Substitutions in a minibinder against ribosomal protein uS10

A tryptophan, the only one in the target's sequence, sits on a β-strand that runs beside a helix. The target is uS10, a protein of the small ribosomal subunit of Mesomycoplasma hyopneumoniae, and the binder is an 84-residue minibinder. Every structure and binding outcome here is predicted rather than measured.

Target sequence: MNTTSIKIKLKSFDHRQIDAAAKKIILLARELNIETRGPVPLPTSRAIYTILRSVHINKKSREQFESRTHKRLVILKVLPTNQKLVTEKISRSQLPAGVWIEIEVS

Starting binder: SKEFEKFIYRVLMSFFLIVKKLKEKGYKPAFKLYMNPEGYVKIEIIGIDLKTGEIIYYLIPERKVTSKEEREEIISKLVEILNQ

Co-folded model of the target and the binder:
């Protein structure tokens, strides 16, 4: 079978933005009658940043920031007859500000 | 912008073509496009020959693609890979 898998992973500090982007991709897939999986929430990544304040030799003065990266995965199974249409729709999609995207084709 | 949309379209269509070519040569391929909101992209192309363990790997390192010159350079590299 000559299907091509397109995995779209969305990342953002704001889950509302990735939910909106994921919904847009799902609606696009439904419009094209393409088999989809997702959106799947992936584990949220947490990053803690430690900043040393003032005089660089005083390590007692620290501040910590937390960021959370929300993730969603959408998988499209694309037949050769649909490749051009899917690609046109994806390329014309405007990503919300603050969204990183990883597209894997295999 | 329409120029960015055309660029992304050309990249993804190149992915489909290169994936097909690598599969015909017996590789298991994976093509990854990373994009951030500031207009930077990174491209990885991976092919693994499961019988021999040979790995094909191409990397187009992260770069901003707001200029026509930068976009055409990336497309040129993808065309070179497709024509191998």
């Amino acid at each position: 079978m000559n299907t091509t898998s397109i995995k779209i992973k969305l990342k953002s500090f704001d889950h509302r933005q990735i939910d909106a982007a994921a919904k847009k991709i799902i609606l696009l897939a439904r419009e094209l009658n393409i088999e989809t999986r997702g959106p799947v929430p992936l584990p949220t990544s947490r990053a803690i940043y430690t900043i040393l304040r003032s005089v660089h030799i005083n390590k007692k003065s620290r501040e910590q920031f937390e960021s959370r990266t929300h993730k969603r995965l959408v998988i499209l199974k694309v037949l050769p007859t649909n490749q051009k249409l899917v690609t046109e729709k994806i390329s014309r999609s405007q990503l919300p500000a603050g969204v990183w995207i990883e597209i894997e084709v295999s | 912008s329409k120029e960015f949309e055309k660029f992304i379209y050309r990249v993804l269509m190149s992915f489909f073509l290169i994936v097909k070519k690598l599969k015909e040569k017996g590789y298991k391929p994976a093509f990854k496009l990373y994009m951030n909101p500031e207009g930077y992209v990174k491209i990885e192309i991976i092919g693994i020959d499961l019988k021999t363990g040979e790995i094909i790997y191409y990397l187009i390192p992260e770069r901003k693609v707001t200029s026509k010159e930068e976009r055409e350079e990336i497309i040129s590299k993808l065309v070179e890979i497709l024509n191998q």

All substitutions are in the binder. Each variant is made from the current lead, the best design so far, and is judged against it.

1. F16, on the binder's first helix, rests against target T4, I6, Q83 and V105, while K32, on its first strand, touches target E104. Would F16->S with K32->M bind better or worse than the start? Far worse, by prediction, and no reliable bound arrangement emerges. Serine probably cannot fill the space the ring leaves, though the loss of lysine's charge may contribute.

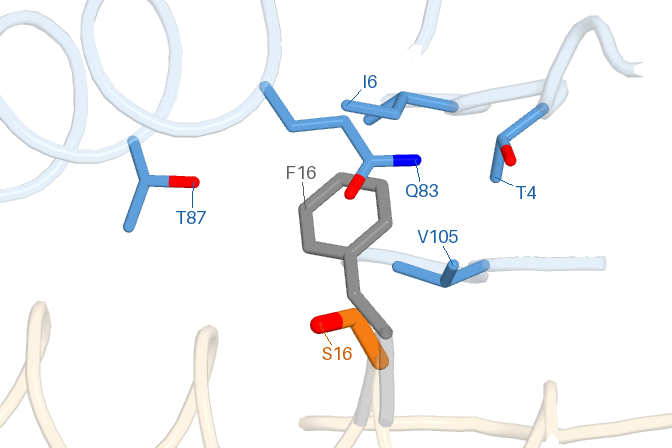
F16->S is overlaid on the earlier pose, with the old side chain gray, the new one orange, and target T4, I6, Q83, T87 and V105 blue. Each close-up shows one of several predicted models, with close polar atoms joined by dashes; the description keeps to bonds found in a majority of the models.

2. E5, on the helix, meets target S91 and R92. M35, on the strand, holds target I101 through both packing and a backbone hydrogen bond. Does E5->Y with M35->A make a stronger binder? No, it is predicted to be weaker. Y5 only grazes target S91, A35 hardly reaches target I101, and binder P37 leaves target G98, V99 and W100. Thinner packing at either substituted position could be responsible.

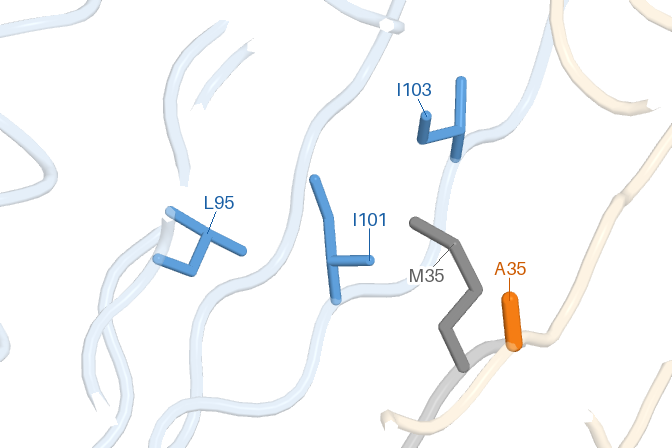
M35->A is shown with target L95, I101 and I103.

3. Y34, on the strand, lies against target E102, and E62, in a loop, has no lasting target contact. What verdict describes the effect of Y34->T with E62->Q? Improvement, as modelled, and this variant becomes the current lead. T34 and Q62 both touch the tryptophan, target W100. Binder K32 gains a salt bridge to target E102, binder L12 reaches target I103, and binder P37 shifts to target L95. A smaller side chain and one less negative charge may suit the surface beside the target's glutamates, but the credit cannot be divided.

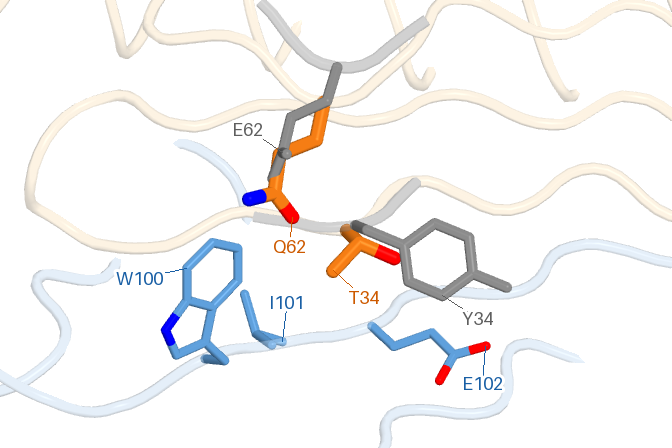
Y34->T and E62->Q are shown with target W100, I101 and E102.

4. On the strand, F31 and L33 make backbone hydrogen bonds to target V105 and I103, respectively. What does F31->Y with L33->K do to binding? It severely impairs predicted binding, leaving the binder without a dependable placement. A lysine facing the nonpolar target I103 is a plausible cause, since burying a charge is costly, but the tyrosine is not tested separately.

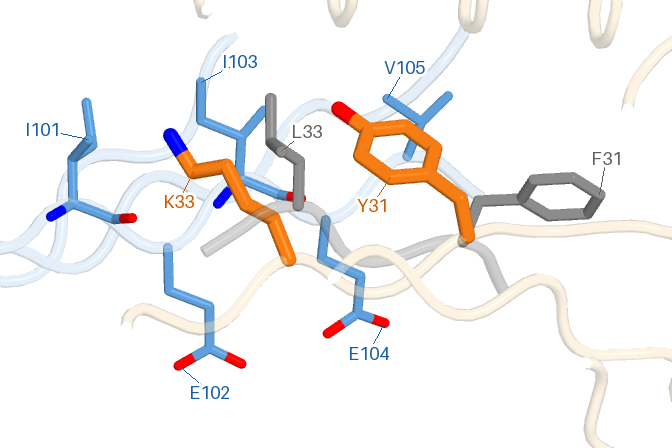
L33->K and F31->Y are overlaid on the earlier pose, along target I101 to V105.

5. On the helix, Y9 contacts target T87 and E88, and L12 contacts target T87 and I103. What affinity change should we expect from Y9->F with L12->A? A large predicted decrease, with no trustworthy complex to inspect. Leucine spans the target's helix and strand, and alanine is probably too short to do so. The missing tyrosine hydroxyl may also matter.

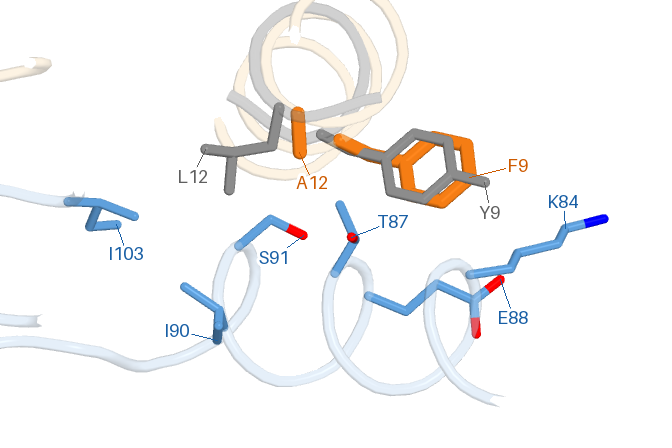
Y9->F and L12->A are overlaid on the earlier pose, near target T87, E88, I90 and I103.

6. Two loop residues, P37 and Q62, touch target L95 and W100, respectively. Is P37->K with Q62->F an upgrade or a downgrade? A steep downgrade in the prediction, which finds no convincing way to dock the binder. Losing proline may loosen its loop, and a phenyl ring may crowd the tryptophan.

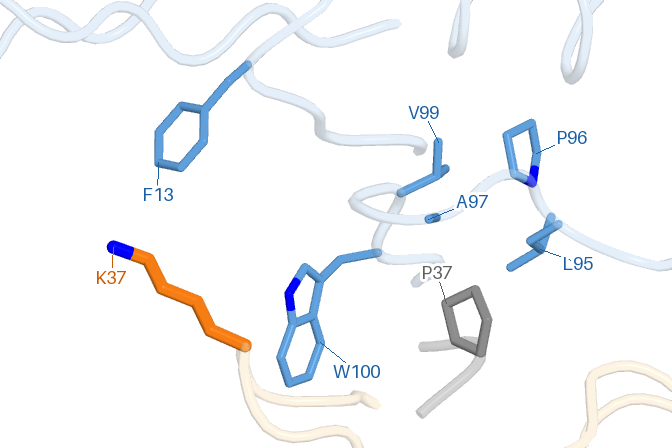
P37->K is overlaid on the earlier pose, near target L95, P96, A97, V99 and W100.

7. N36, at the end of the strand, leans on target W100. Would N36->S bind better or worse than the current lead? Neither; predicted binding is about the same, so the lead keeps N36. Serine still touches the tryptophan, suggesting that a small polar residue suffices. Binder T34 moves from target W100 to E102, binder P37 gains target G98 and V99, and binder K32 loses target E102 and E104.

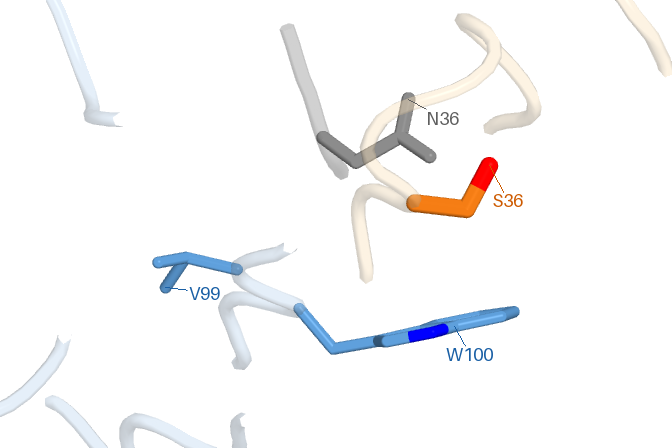
N36->S is shown with target V99 and W100.

8. Helix residue L12 spans target T87 and I103, and loop residue P37 sits against target L95. Does L12->Y with P37->R give a stronger binder? No, it is computed to be weaker. R37 touches target L95 and A97, but Y12 keeps only target T87. Binder M13, F15 and F16 lose target T87, V105 and T4, respectively, which suggests that the bulky tyrosine unseats the helix, although the arginine may share the blame.

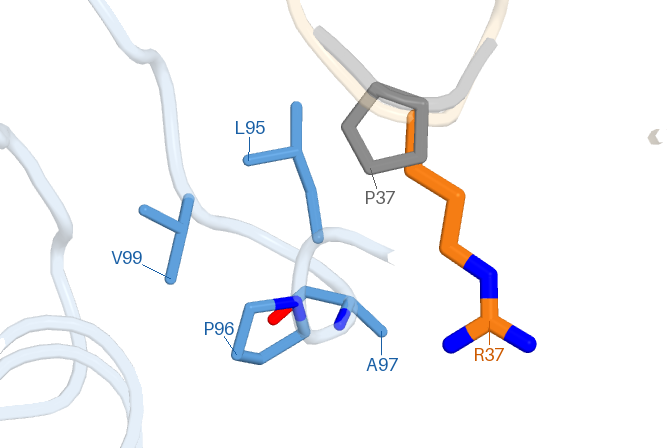
P37->R is shown with target L95, P96, A97 and V99.

9. On the strand, A30 just brushes target E104, V105 and S106, and L33 pairs with the backbone of target I103. What follows from A30->S with L33->F? Decline, according to the prediction. S30 hydrogen-bonds to target E104, and F33 adds packing against target I103. However, binder Y40 and Q62 both leave target W100, and binder P37 trades target L95 for G98 and V99. The local gains may come at the expense of the fit around the tryptophan.

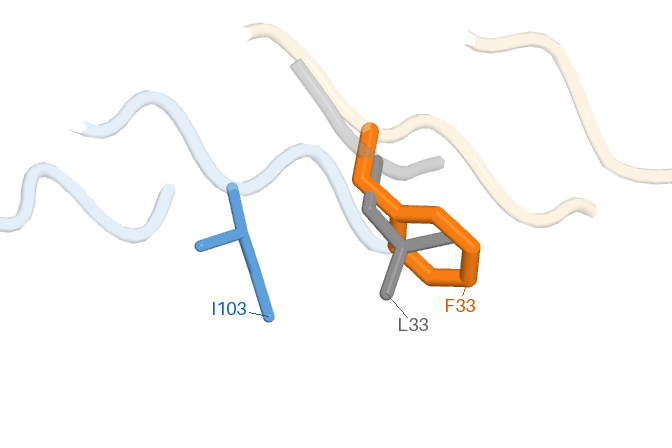
L33->F is shown with target I103.

10. M13, on the helix, lies across target K84 and T87. How does M13->L affect binding? It impairs modelled binding. Leucine makes only glancing contact with target T87, although binder L12 gains target I90. Both side chains are hydrophobic, so methionine's longer, unbranched reach is the likely difference.

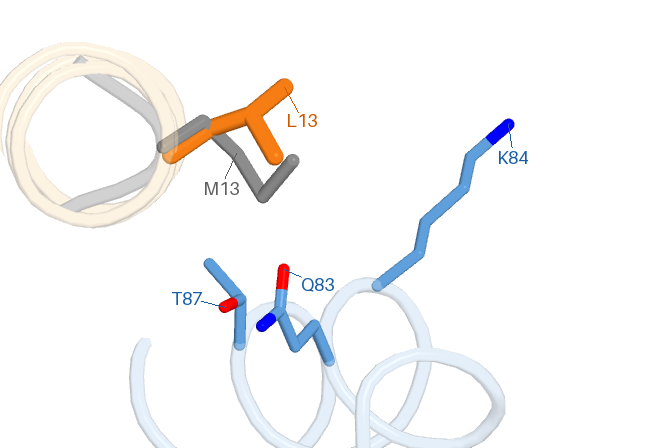
M13->L is shown with target Q83, K84 and T87.

11. On the strand, K32 forms a salt bridge with target E102 and touches target E104, while N36 meets target W100. What affinity change is expected from K32->Y with N36->Y? A predicted decrease. Y32 touches both glutamates but offers them no opposite charge. Y36 touches target W100, while binder T34, Y40 and Q62 all lose it. Either the missing charge or crowding at the tryptophan could explain the result.

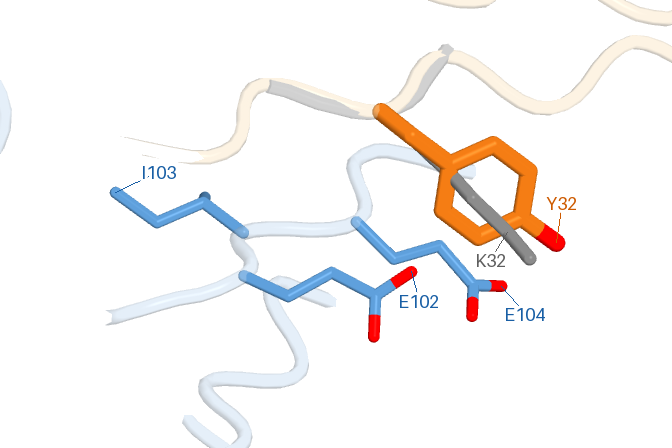
K32->Y is shown with target E102, I103 and E104.

12. The helix neighbours F15 and F16 share target V105, and F16 also covers target T4, I6 and Q83. Is F15->I with F16->H a step up or down? A long step down in predicted binding, with the binder's position left uncertain. Like the variant containing F16->S, this one suggests that the patch prefers large nonpolar rings, though neither isolates position 16.

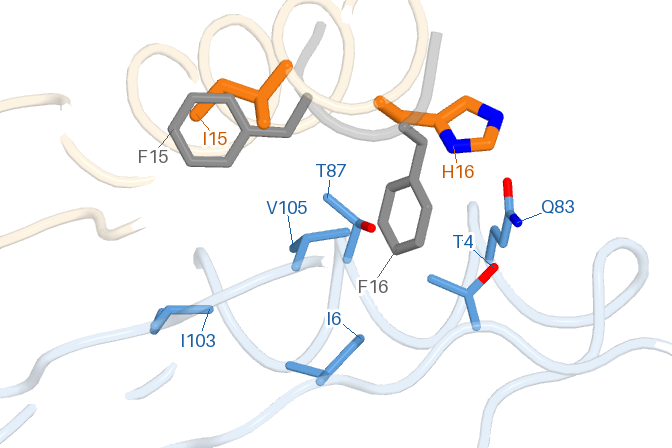
F16->H and F15->I are overlaid on the earlier pose, near target T4, I6, Q83 and V105.

13. M35, on the strand, meets target I101 with both backbone and side chain. Would M35->Y bind better or worse? Better; predicted binding improves, and this variant becomes the current lead. Y35 keeps both interactions. Farther away, binder V19 reaches target S106 and binder K23 hydrogen-bonds to that residue's backbone, while binder K32 loses its salt bridge. The larger ring may better fill the space between the target's strand and helix.

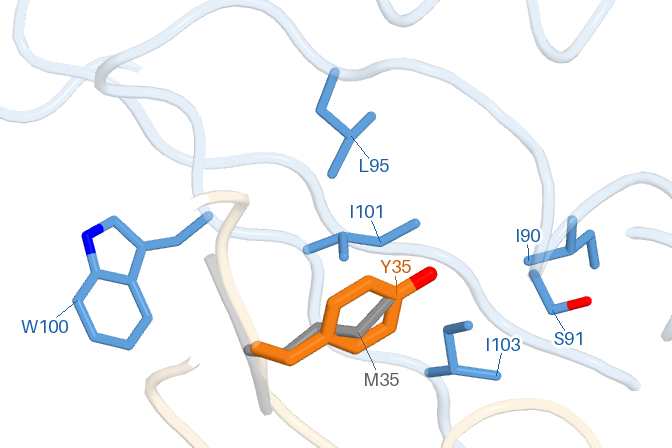
M35->Y is shown with target I90, S91, L95, I101 and I103.

14. On the helix, E5 touches target S91 and R92 and hydrogen-bonds to target Q94, while V19 contacts target V105 and S106. Does E5->Y with V19->F strengthen binding? No, the prediction is a weaker binder. Y5 lies against target S91 and Q94 without the hydrogen bond or the arginine contact. F19 keeps valine's partners, but binder F16 slips from target T4 and I6 to T87. Lost polar contacts and a displaced helix are both plausible causes.

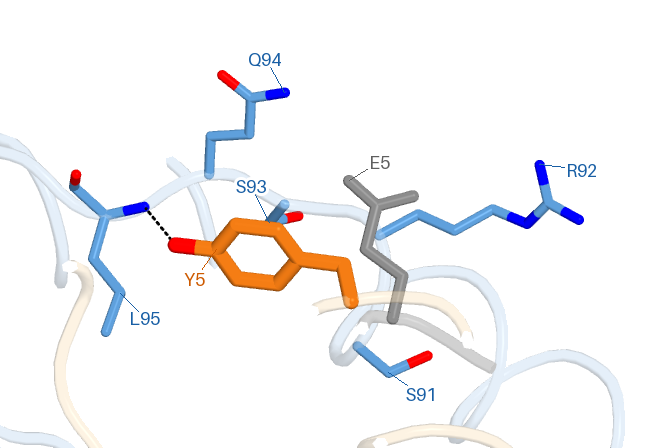
E5->Y is shown with target S91, R92 and Q94.

15. Y35, on the strand, rests on target I101 and bonds to its backbone. Which word sums up Y35->G? Decline, and the predicted drop is large. The backbone hydrogen bond survives, but the side-chain packing is gone. Together with the alanine, methionine and tyrosine designs, this suggests that position 35 needs bulk. Glycine may also make the strand too flexible.

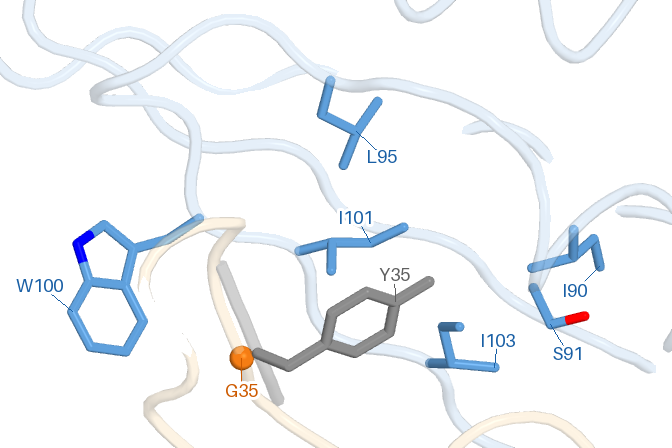
Y35->G is shown with target I90, S91, L95, I101 and I103.

16. On the strand, F31 pairs with the backbone of target V105, and K32 touches target E104. What does F31->L with K32->R do to binding? It enhances computed binding, and both substitutions pass into the current lead. L31 keeps the backbone bond, and R32 forms a salt bridge with target E104. Binder A30 also settles against that glutamate, while binder K23 loses its bond to target S106. Arginine's broad charged group suits a carboxylate and may explain the gain, but leucine could contribute.

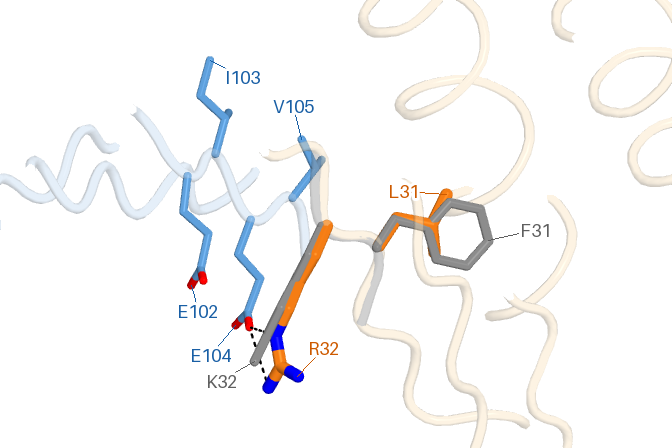
K32->R and F31->L are shown with target E102 to V105.

17. Q62 reaches from its loop to target W100. What change in affinity should Q62->K bring? A sharp predicted decrease, with no credible bound structure. Since this substitution stands alone, the position is evidently sensitive. Lysine's positive charge or extra length may fit poorly where the neutral amide sits, but there are no contacts to confirm this.

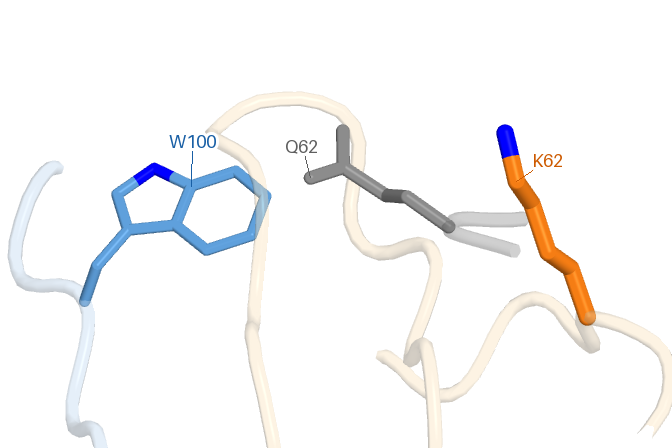
Q62->K is overlaid on the earlier pose, beside target W100.

18. N36 flanks target W100 from the end of the strand. Is N36->L an upgrade or a downgrade? A major downgrade, as modelled. Leucine still touches the tryptophan, but binder Y40 and Q62 no longer do. With serine tolerated and the tyrosine variant also losing those contacts, it seems that a bulkier, more hydrophobic residue here displaces its neighbours.

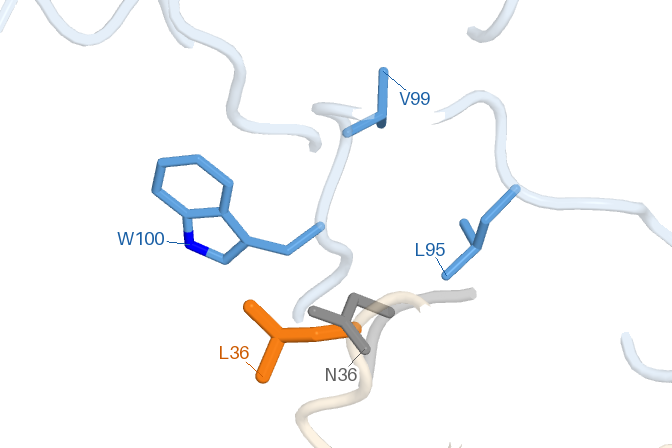
N36->L is shown with target L95, V99 and W100.

The best design overall is variant 16, which carries F31->L, K32->R, Y34->T, M35->Y and E62->Q. It is predicted to bind far better than the start, and its interface is modelled with confidence.

Final binder: SKEFEKFIYRVLMSFFLIVKKLKEKGYKPALRLTYNPEGYVKIEIIGIDLKTGEIIYYLIPQRKVTSKEEREEIISKLVEILNQ

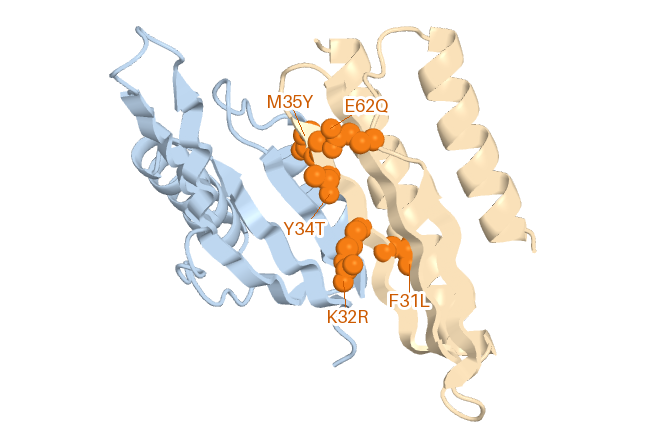
The final complex is shown with the target pale blue, the binder pale orange, and the side chains that differ from the start as orange spheres.

What, then, does this target want from a binder? The predictions favor a strand whose positions 31, 33 and 35 pair with the backbone of target V105, I103 and I101. Along that strand they prefer a large side chain at 35, with tyrosine the best of those tried, and leucine at 33. Arginine at 32, facing target E104, is favored in combination with leucine at 31.

On the binder's helix, the predictions favor keeping the hydrophobic face of L12, M13, F15 and F16 against target T87, I103, V105 and their neighbours, with binder E5 beside target R92 and Q94. Around target W100, they favor the neutral polar binder residues T34, N36 (or serine) and Q62, alongside Y40, with proline retained at 37.

The clearest things to avoid, each predicted to be costly on its own, are leucine at binder position 13 or 36, glycine at 35 and lysine at 62. The paired substitutions add a more tentative warning against shrinking or overfilling the helix's hydrophobic face, and against gaining a local contact while losing those around the tryptophan.